# Editing a nanobody against a DUF2087 protein

The target was a DUF2087 domain-containing protein from Cyanophyceae.

Target sequence: MIGRDQVKKMLSRLLNGGLLNRLPKKFSDTELLMASAASSFSAKQQYSEQEVNDHLVNWLRGFTDPTGLDHVTVRRCLIDLKFLLRNPSGSSYWTNEAKISSVLALEARSIHPRDVLSEIQREREARKRVARNDHE

Starting nanobody (VHH), numbered sequentially along the chain: QVQLVESGGGLVQAGGSLRLSCAASRSTFIFNYMGWYRQAPGKQRELVADISSDGDTDYADSVKGRFTIARDNAKNTAYLQMNSLKPEDTAVYYCNALRLGRLVIDLWGQGTQVTVSS

Predicted complex (target, then binder):
């Protein structure tokens, strides 16, 4: 079970180079990212496939490059890692709360990767301004 | 060093058929998913079909009933049978294979042009 500080540290490392354009190569990083994605769904709701797709497109916005990592890849990964469950026909999807809780502490679920990337970018811009002023 | 080797594209008249193949070379494992995306000029890449290692399939609404995806796990190969082709099926078709093992492997083919003339 991973807490708030560990999630922020992992996401900061993954997003240090900007937009994420693939699944993380280390399984533990991918599993943590998928748990974060799954935790963004409502726990007591059933979703159609289109609703899952729309939710994931929105969740990925602002921190991924869709030419390299898109909502379909994330949905496949969520299903295969058992964070998201579906009936055999694929007509209904729902979250696996037991699986999400096995990976993420409750307090870590509020962390959105887009907010982590935004903070990294703001810190870089602030450092550039300080560096330029120091050469006066 | 696994690579996806794609074949089967080309030019065909509307109403015709094509079969795409995608083989994972030098692989000693089975991919969790294999499938195809397509991208037409000026459009976003979209899922066409995929198939899990257990044989579960998913299709875009626009191709249901016309396209069939299959895989041979022993050959690490997926096949897309495309029947009743329409001009709007014209696109570059990309094979994709995803492995969620000790390492996460997400492979893309170089793409195969499919052109459907009216």
């Amino acid at each position: 079970m991973i807490g708030r500080d560990q999630v922020k540290k992992m996401l900061s490392r993954l997003l240090n180079g900007g937009l994420l354009n693939r699944l993380p190569k280390k399984f533990s990083d991918t599993e943590l990212l998928m748990a974060s994605a799954a935790s963004s769904f409502s726990a007591k709701q059933q979703y159609s496939e289109q609703e899952v797709n729309d939710h994931l497109v929105n969740w990925l916005r602002g921190f991924t490059d869709p030419t390299g990592l898109d909502h379909v890849t994330v949905r496949r990964c969520l299903i295969d890692l058992k964070f998201l469950l579906r009936n055999p026909s694929g007509s209904s999807y729902w979250t696996n709360e037991a699986k999400i809780s096995s990976v993420l502490a409750l307090e870590a679920r509020s962390i959105h990767p887009r907010d982590v990337l935004s903070e990294i970018q703001r810190e870089r811009e602030a450092r550039k301004r300080v560096a330029r002023n120091d050469h006066e | 060093q696994v690579q996806l080797v794609e074949s089967g594209g080309g030019l065909v008249q509307a109403g015709g058929s094509l079969r795409l193949s995608c083989a994972a070379s030098r692989s000693t494992f089975i991919f969790n998913y294999m499938g195809w995306y397509r991208q037409a000029p000026g459009k976003q890449r979209e899922l066409v079909a995929d198939i899990s290692s257990d044989g579960d399939t998913d299709y875009a609404d626009s191709v249901k009933g016309r396209f069939t995806i299959a895989r041979d796990n022993a050959k690490n190969t997926a096949y897309l049978q495309m029947n009743s082709l329409k001009p709007e099926d014209t696109a570059v078709y990309y094979c994709n294979a995803l492995r969620l093992g000790r390492l996460v492997i997400d492979l893309w083919g170089q793409g195969t042009q499919v052109t459907v003339s009216s």

All structures and binding effects described here were predicted by computation, and none was measured in a laboratory.

## CDR1, CDR2 and the nonpolar contacts of CDR3

The first step combined Y33F and D58E. The binder's Tyr33, in CDR1, lay against target Arg76 and Asp80. Its Asp58, in CDR2, formed a salt bridge with target Arg75 while sitting near the like charge of target Glu49. The variant was a better predicted binder and became the parent, the design on which further edits were made. Phe33 kept the same packing without the hydroxyl, and Glu58, still near target Glu49, now paired with target Arg86 as well as Arg75. The longer reach of glutamate may have helped, but the two edits were not separated.

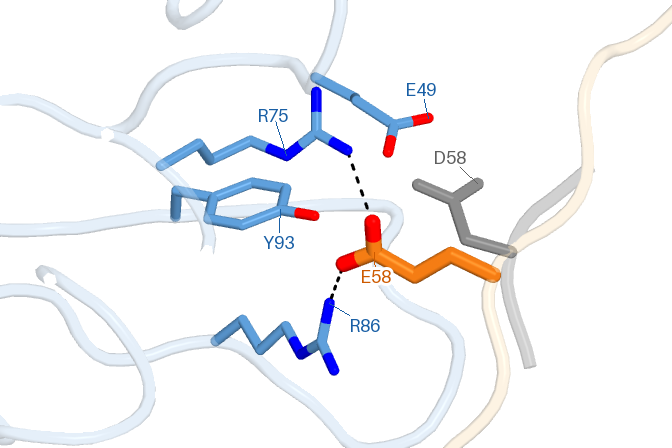
D58E with target Glu49, Arg75, Arg86 and Tyr93, showing the old side chain in gray, the new one in orange and the target's residues in blue. Here and below, any dashes link polar atoms that lie close in one sampled model; the text follows the consensus of the predictions, so the two can differ.

L100E replaced a CDR3 leucine that rested against target Cys77, Asp80 and Leu81. The calculation strongly disfavored it, and the parent stood. No reliable binding pose emerged. A carboxylate here would probably have to shed water beside nonpolar side chains while also being repelled by target Asp80.

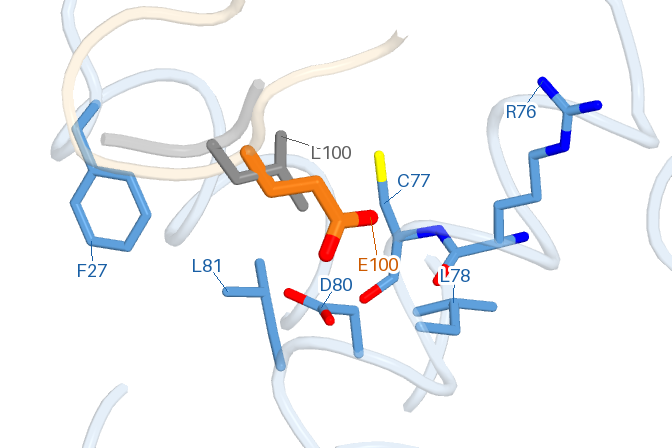
L100E laid onto the parent's pose, with target Phe27, Cys77, Asp80 and Leu81.

Next, E58P put proline in place of the glutamate that bridged to target Arg75 and Arg86. This variant came out far behind in the prediction and was dropped. It could not be placed on the target with confidence. Proline cannot form salt bridges, and its ring may also have strained the binder's backbone.

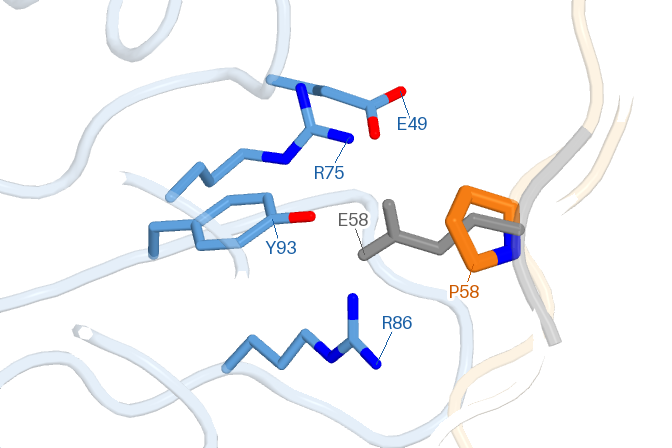
E58P laid onto the parent's pose, with target Glu49, Arg75, Arg86 and Tyr93.

N96Q and V104E were made together in CDR3. Asn96 hydrogen-bonded to target Arg76, while Val104 nestled among target Leu23, Lys25, Phe27 and Thr30, its backbone bonded to that of Lys25. The pair was predicted to weaken binding greatly, and neither edit was kept. The model found no dependable pose. Burying a charge in the valine's largely nonpolar site was a plausible cause, although the longer amide at binder position 96 could also have contributed.

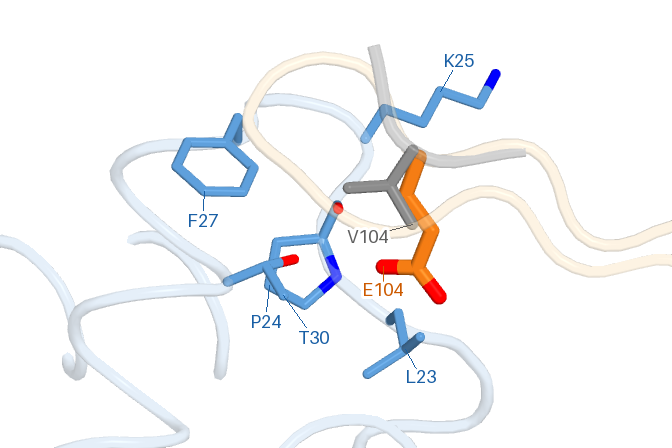
V104E laid onto the parent's pose, with target Leu23, Lys25, Phe27 and Thr30.

E58K reversed the charge of the binder residue lying near target Glu49 and paired with target Arg75 and Arg86. The result was a much poorer predicted binder, so Glu58 stayed. With the pose uncertain, the reason could only be inferred: repulsion from the arginines probably outweighed any attraction to Glu49. Together with the proline result, this suggested that the site preferred an acid.

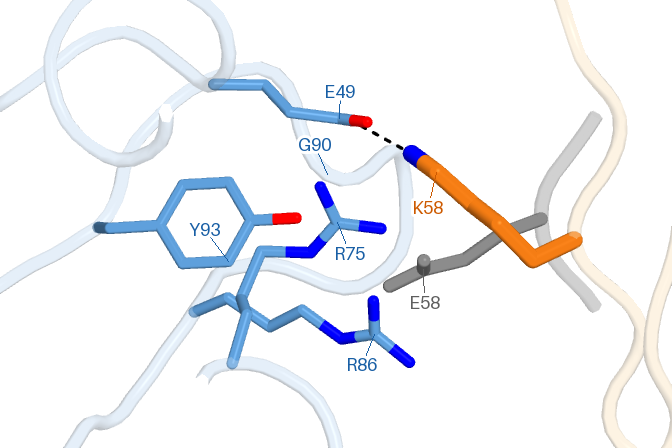
E58K with target Glu49, Arg75, Arg86 and Tyr93.

The following step introduced aromatic rings through D56Y and V104F. Asp56, in CDR2, only grazed target Arg86, whereas Val104 filled the site formed by target Leu23, Lys25, Phe27 and Thr30. The modelled interface deteriorated sharply, and the parent was retained. There was no trustworthy pose to inspect. Phenylalanine may have been too bulky for a space suited to valine, but its effect could not be told apart from the tyrosine's.

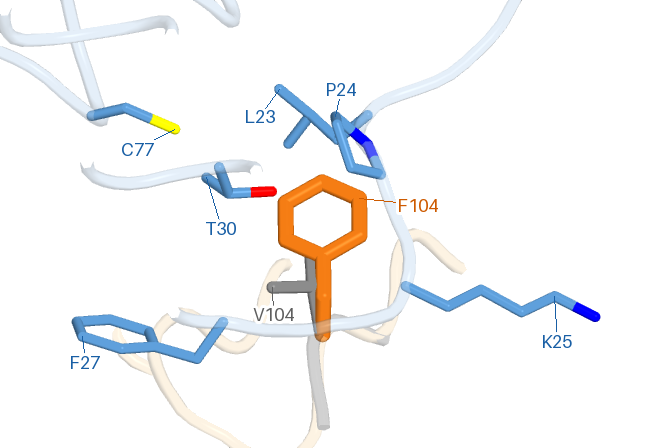
V104F laid onto the parent's pose, with target Leu23, Lys25, Phe27, Thr30 and Cys77.

D56Y was then paired with D50Q. The binder's Asp50 lay against target Arg76 in a salt bridge, and its Asp56 had only that light touch on target Arg86. The calculation heavily disfavored this combination, which was set aside. Gln50 still lay against Arg76 and hydrogen-bonded to it, while Tyr56 gained both packing and a hydrogen bond with Arg86. These neutral contacts apparently did not make up for removing negative charge opposite an arginine-rich surface, though each edit's share remained unknown.

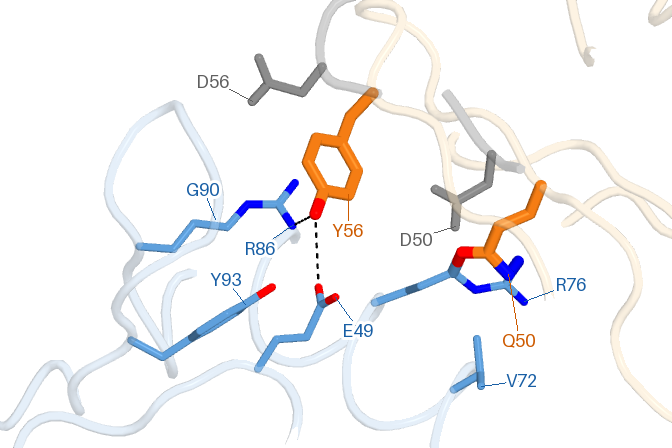
D56Y and D50Q with target Glu49, Val72, Arg76 and Arg86.

## Along the CDR3 loop

L103V shortened a binder side chain that just brushed target Lys25. Predicted binding was essentially unchanged, and the parent kept leucine. Valine touched Lys25 just as lightly, suggesting that neither side chain contributed much. Elsewhere, the model showed a hydrogen bond from binder Arg45 to the backbone of target Thr67, one also seen in the starting design.

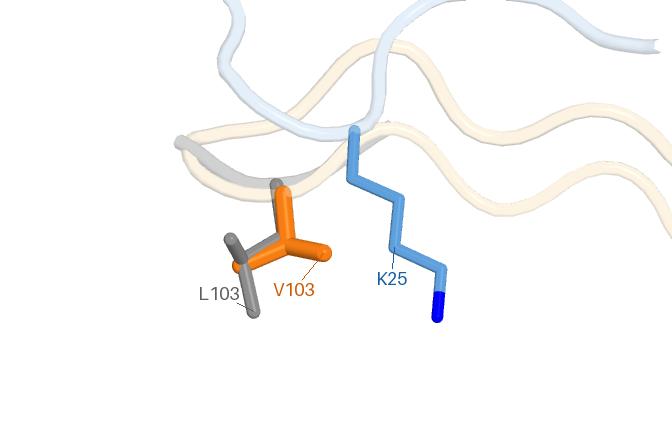
L103V with target Lys25.

D106H changed a CDR3 aspartate that had no lasting contact with the target. The variant came out ahead in the prediction and became the parent. His106 settled against target Thr73, the binder's framework Tyr37 gained packing and a hydrogen bond with target Asp70, and binder Glu58 formed a salt bridge with target Arg76. In exchange, binder Asn32 lost its packing against target Asp80, and binder Asn96 its hydrogen bond to Arg76. The benefit seemed to come from replacing an unpaired charge with a ring able to pack, along with an adjustment across the interface.

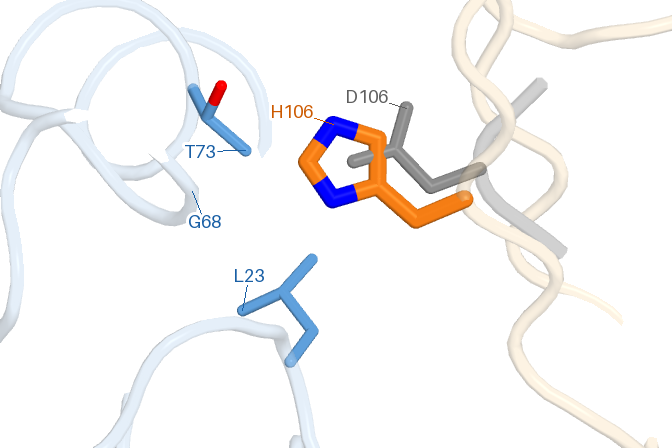
D106H with target Leu23, Gly68 and Thr73.

T57D and L98D placed aspartates in CDR2 and CDR3. Thr57 made marginal contact with target Arg76, and Leu98 leaned on target Leu23. This was a far poorer predicted binder and was not carried forward. No convincing pose was found. Trading a contact between leucines for a buried charge was a likely cost, although a penalty from Asp57 could not be excluded.

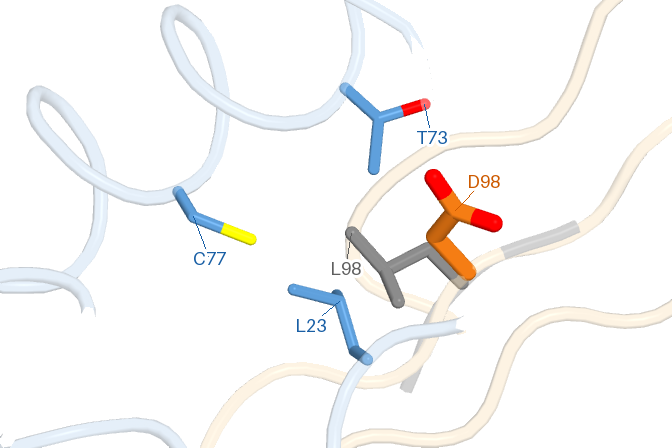
L98D laid onto the parent's pose, with target Leu23, Thr73 and Cys77.

G101I added a branched side chain where the binder's glycine skimmed target Phe27. The edit was predicted to weaken binding, and glycine was retained. Ile101 found no stable contact with the target. It may have restricted a loop shape that glycine adopted easily, with no packing in return.

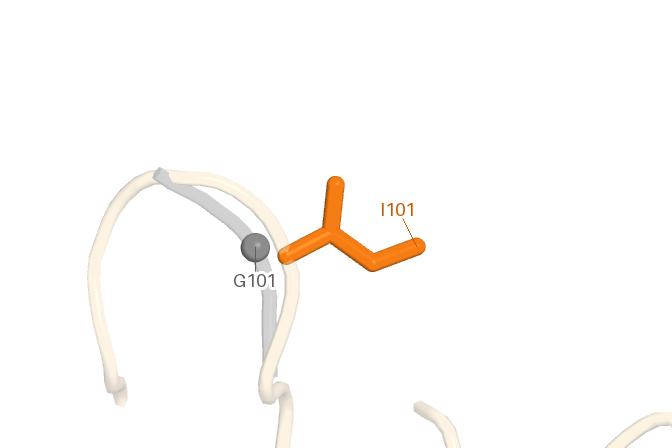
G101I, with no target residue close enough to be drawn.

L98I swapped the binder leucine lying against target Leu23 for its isomer. The modelled interface improved greatly, and this variant became the parent. Ile98 kept the Leu23 contact and also reached target Thr73. Binder Phe33 now met target Cys77, binder His106 met target Arg22, and binder Asp56 gained a backbone hydrogen bond with target Arg76. Isoleucine branches closer to the backbone, and that shape probably let the surfaces fit more closely with no change in side-chain size.

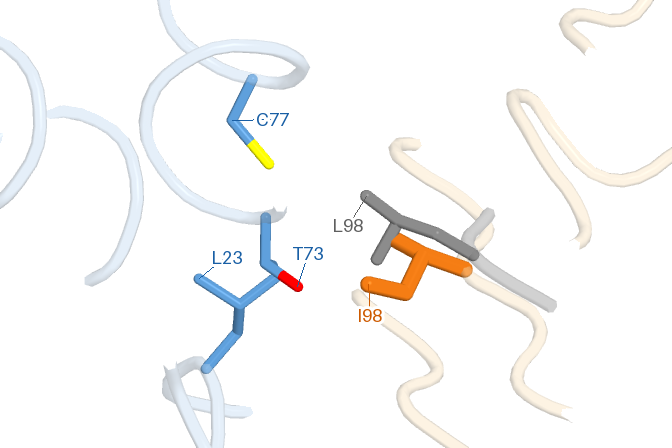
L98I with target Leu23, Thr73 and Cys77.

The next step combined the reversal I98L with R102S. Ile98 contacted target Leu23 and Thr73, while Arg102 scarcely reached target Phe27. The variant fell far behind in the prediction, leaving the parent in place. Leu98 retained only the Leu23 contact, and the recent gains at binder Phe33, Asp56 and His106 disappeared. Ser102 touched Phe27 as faintly as arginine had. Given the preceding step, losing isoleucine was probably enough to explain the result, which said little about serine.

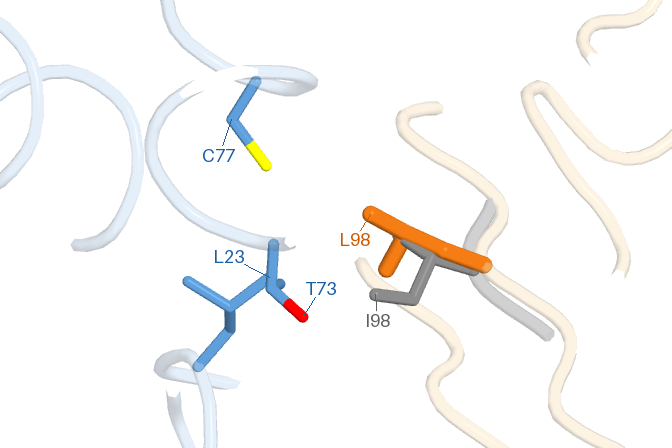
I98L with target Leu23, Thr73 and Cys77.

## CDR3 and the target's loops

G101E was tried with H106Y. Gly101 lay at the edge of target Phe27. In the current parent, His106 packed against target Arg22, Leu23 and Leu69 and hydrogen-bonded to the backbones of target Leu23 and Gly68. The pair was strongly disfavored by the calculation and was discarded.

Glu101 remained peripheral. Tyr106 lay against target Arg22, Leu23 and Thr73 and kept the bond to Gly68, but not the one to Leu23. Binder Trp108 lost its own bond to Gly68, and binder Phe33 and Ile98 parted from target Cys77 and Thr73, respectively. New contacts from binder Asn32, Asp50 and Arg102 evidently did not compensate. The larger ring may have displaced its neighbors, though the added charge at binder position 101 could also have mattered.

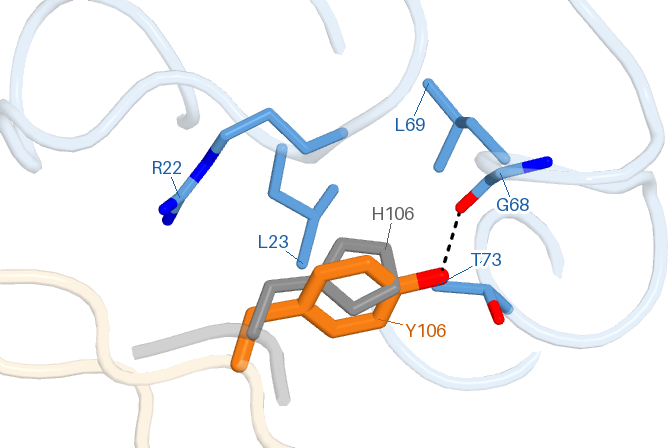
H106Y with target Arg22, Leu23, Gly68, Leu69 and Thr73.

Another step joined H106Y to L103W. Leu103 had only a glancing contact with target Lys25, while His106 linked the target loops bearing Leu23 and Gly68. The modelled interface deteriorated markedly, so the parent was kept. Trp103 lay along target Lys25 and Lys26, and binder Arg102 bonded backbone to backbone with target Phe27. Tyr106 contacted target Arg22, Leu23 and Gly68, but again lacked the hydrogen bond to Leu23, and binder Trp108 again lost its bond to Gly68. These repeated losses pointed to tyrosine as a poor substitute for histidine's compact, hydrogen-bonding ring, although H106Y was never tested alone.

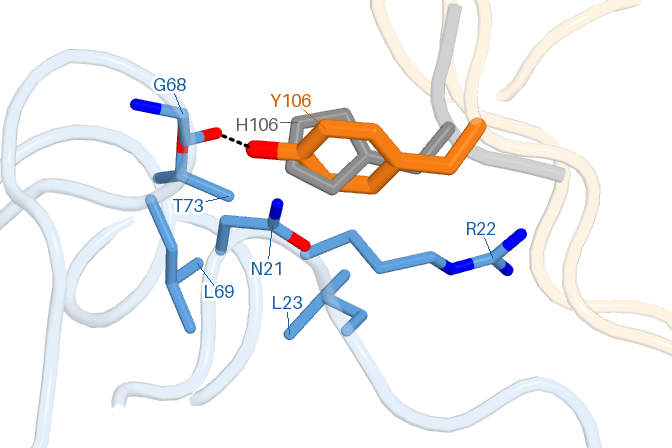
H106Y with target Asn21, Arg22, Leu23, Gly68 and Leu69.

## Around the target's Arg76 and Cys77

L100I moved the branch point of the binder leucine that now rested on Cys77 and Leu81 of a target helix. The variant came out about level in the prediction, and leucine stayed. Ile100 kept Cys77 and exchanged Leu81 for target Phe27. One nonpolar contact appeared to stand in for another, something the earlier glutamate was poorly suited to do.

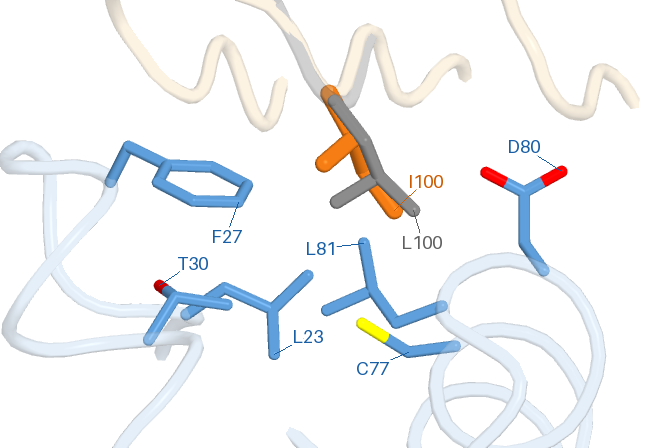
L100I with target Phe27, Cys77, Asp80 and Leu81.

D56N removed the charge from binder Asp56, which by now formed salt bridges with target Arg76 and Arg86 as well as its backbone hydrogen bond with Arg76. The calculation showed no real preference, and the parent was unchanged. Asn56 preserved the backbone bond and hydrogen-bonded to both arginines. A neutral polar group therefore seemed sufficient here, at least with binder Asp50 and Glu58 still present.

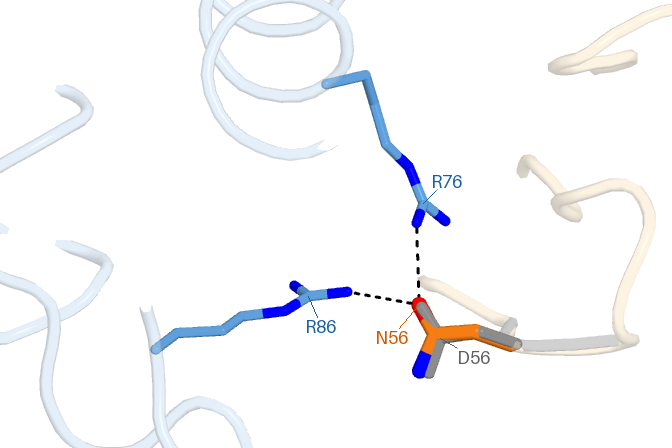
D56N with target Arg76 and Arg86.

D56E lengthened the same aspartate, keeping a negative charge opposite target Arg76 and Arg86. It was predicted neither to strengthen nor to weaken binding appreciably, and was not adopted. Glu56 reproduced the salt bridges and the backbone hydrogen bond. The flexible arginine side chains could presumably accommodate the extra length.

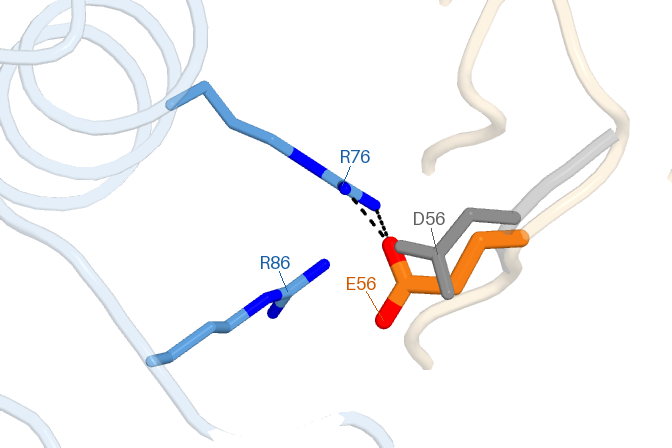
D56E with target Arg76 and Arg86.

## The whole interface

The best design overall carried Y33F, D58E, L98I and D106H. It was a far better predicted binder than the starting nanobody, and its interface was modelled with confidence.

Final sequence: QVQLVESGGGLVQAGGSLRLSCAASRSTFIFNFMGWYRQAPGKQRELVADISSDGDTEYADSVKGRFTIARDNAKNTAYLQMNSLKPEDTAVYYCNAIRLGRLVIHLWGQGTQVTVSS

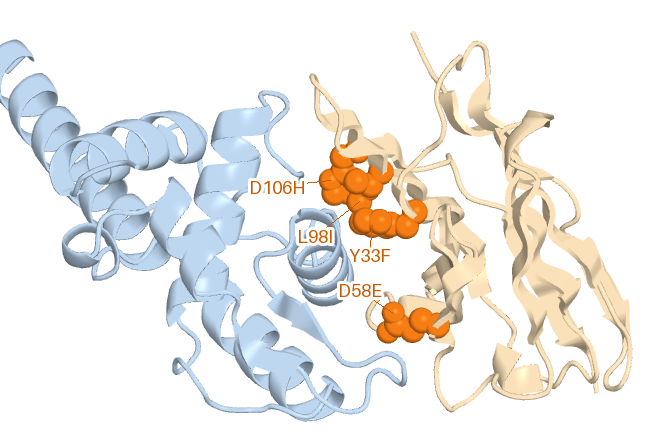
The whole final complex, with the target in pale blue, the binder in pale orange and the side chains that differ from the start as orange spheres.

Opposite target Arg75, Arg76 and Arg86, the predictions favored an acidic CDR2. Binder position 58 was well served by glutamate and very poorly by proline or lysine. Position 56 accepted aspartate, asparagine or glutamate, whereas replacing Asp50 and Asp56 together with glutamine and tyrosine was strongly disfavored.

Against the patch around target Leu23, Phe27, Thr73, Cys77 and Leu81, they favored aliphatic side chains in CDR3: isoleucine over leucine at binder position 98, either of these at 100, and probably valine at 104. Histidine at binder position 106 was preferred to aspartate and, in the final model, bonded to the backbone of the target's loops. Glycine was preferred to isoleucine at 101.

Around these sites, binder Asn32 bonded to target Asp80, and binder Phe33 covered target Arg76 and Cys77. The framework's Tyr37, Arg45, Leu47 and Trp108 met target Asp70, Thr67, Val72 and Gly68, respectively. None of these binder positions was varied alone, so their importance was inferred only from contacts.

The predictions argued against an acid at binder position 100. Less certainly, because the evidence came from paired edits, they also argued against acids at 98 and 104, phenylalanine at 104 and tyrosine at 106. Overall, they favored negative charge facing the target's arginines and compact, closely fitting side chains on its nonpolar patch.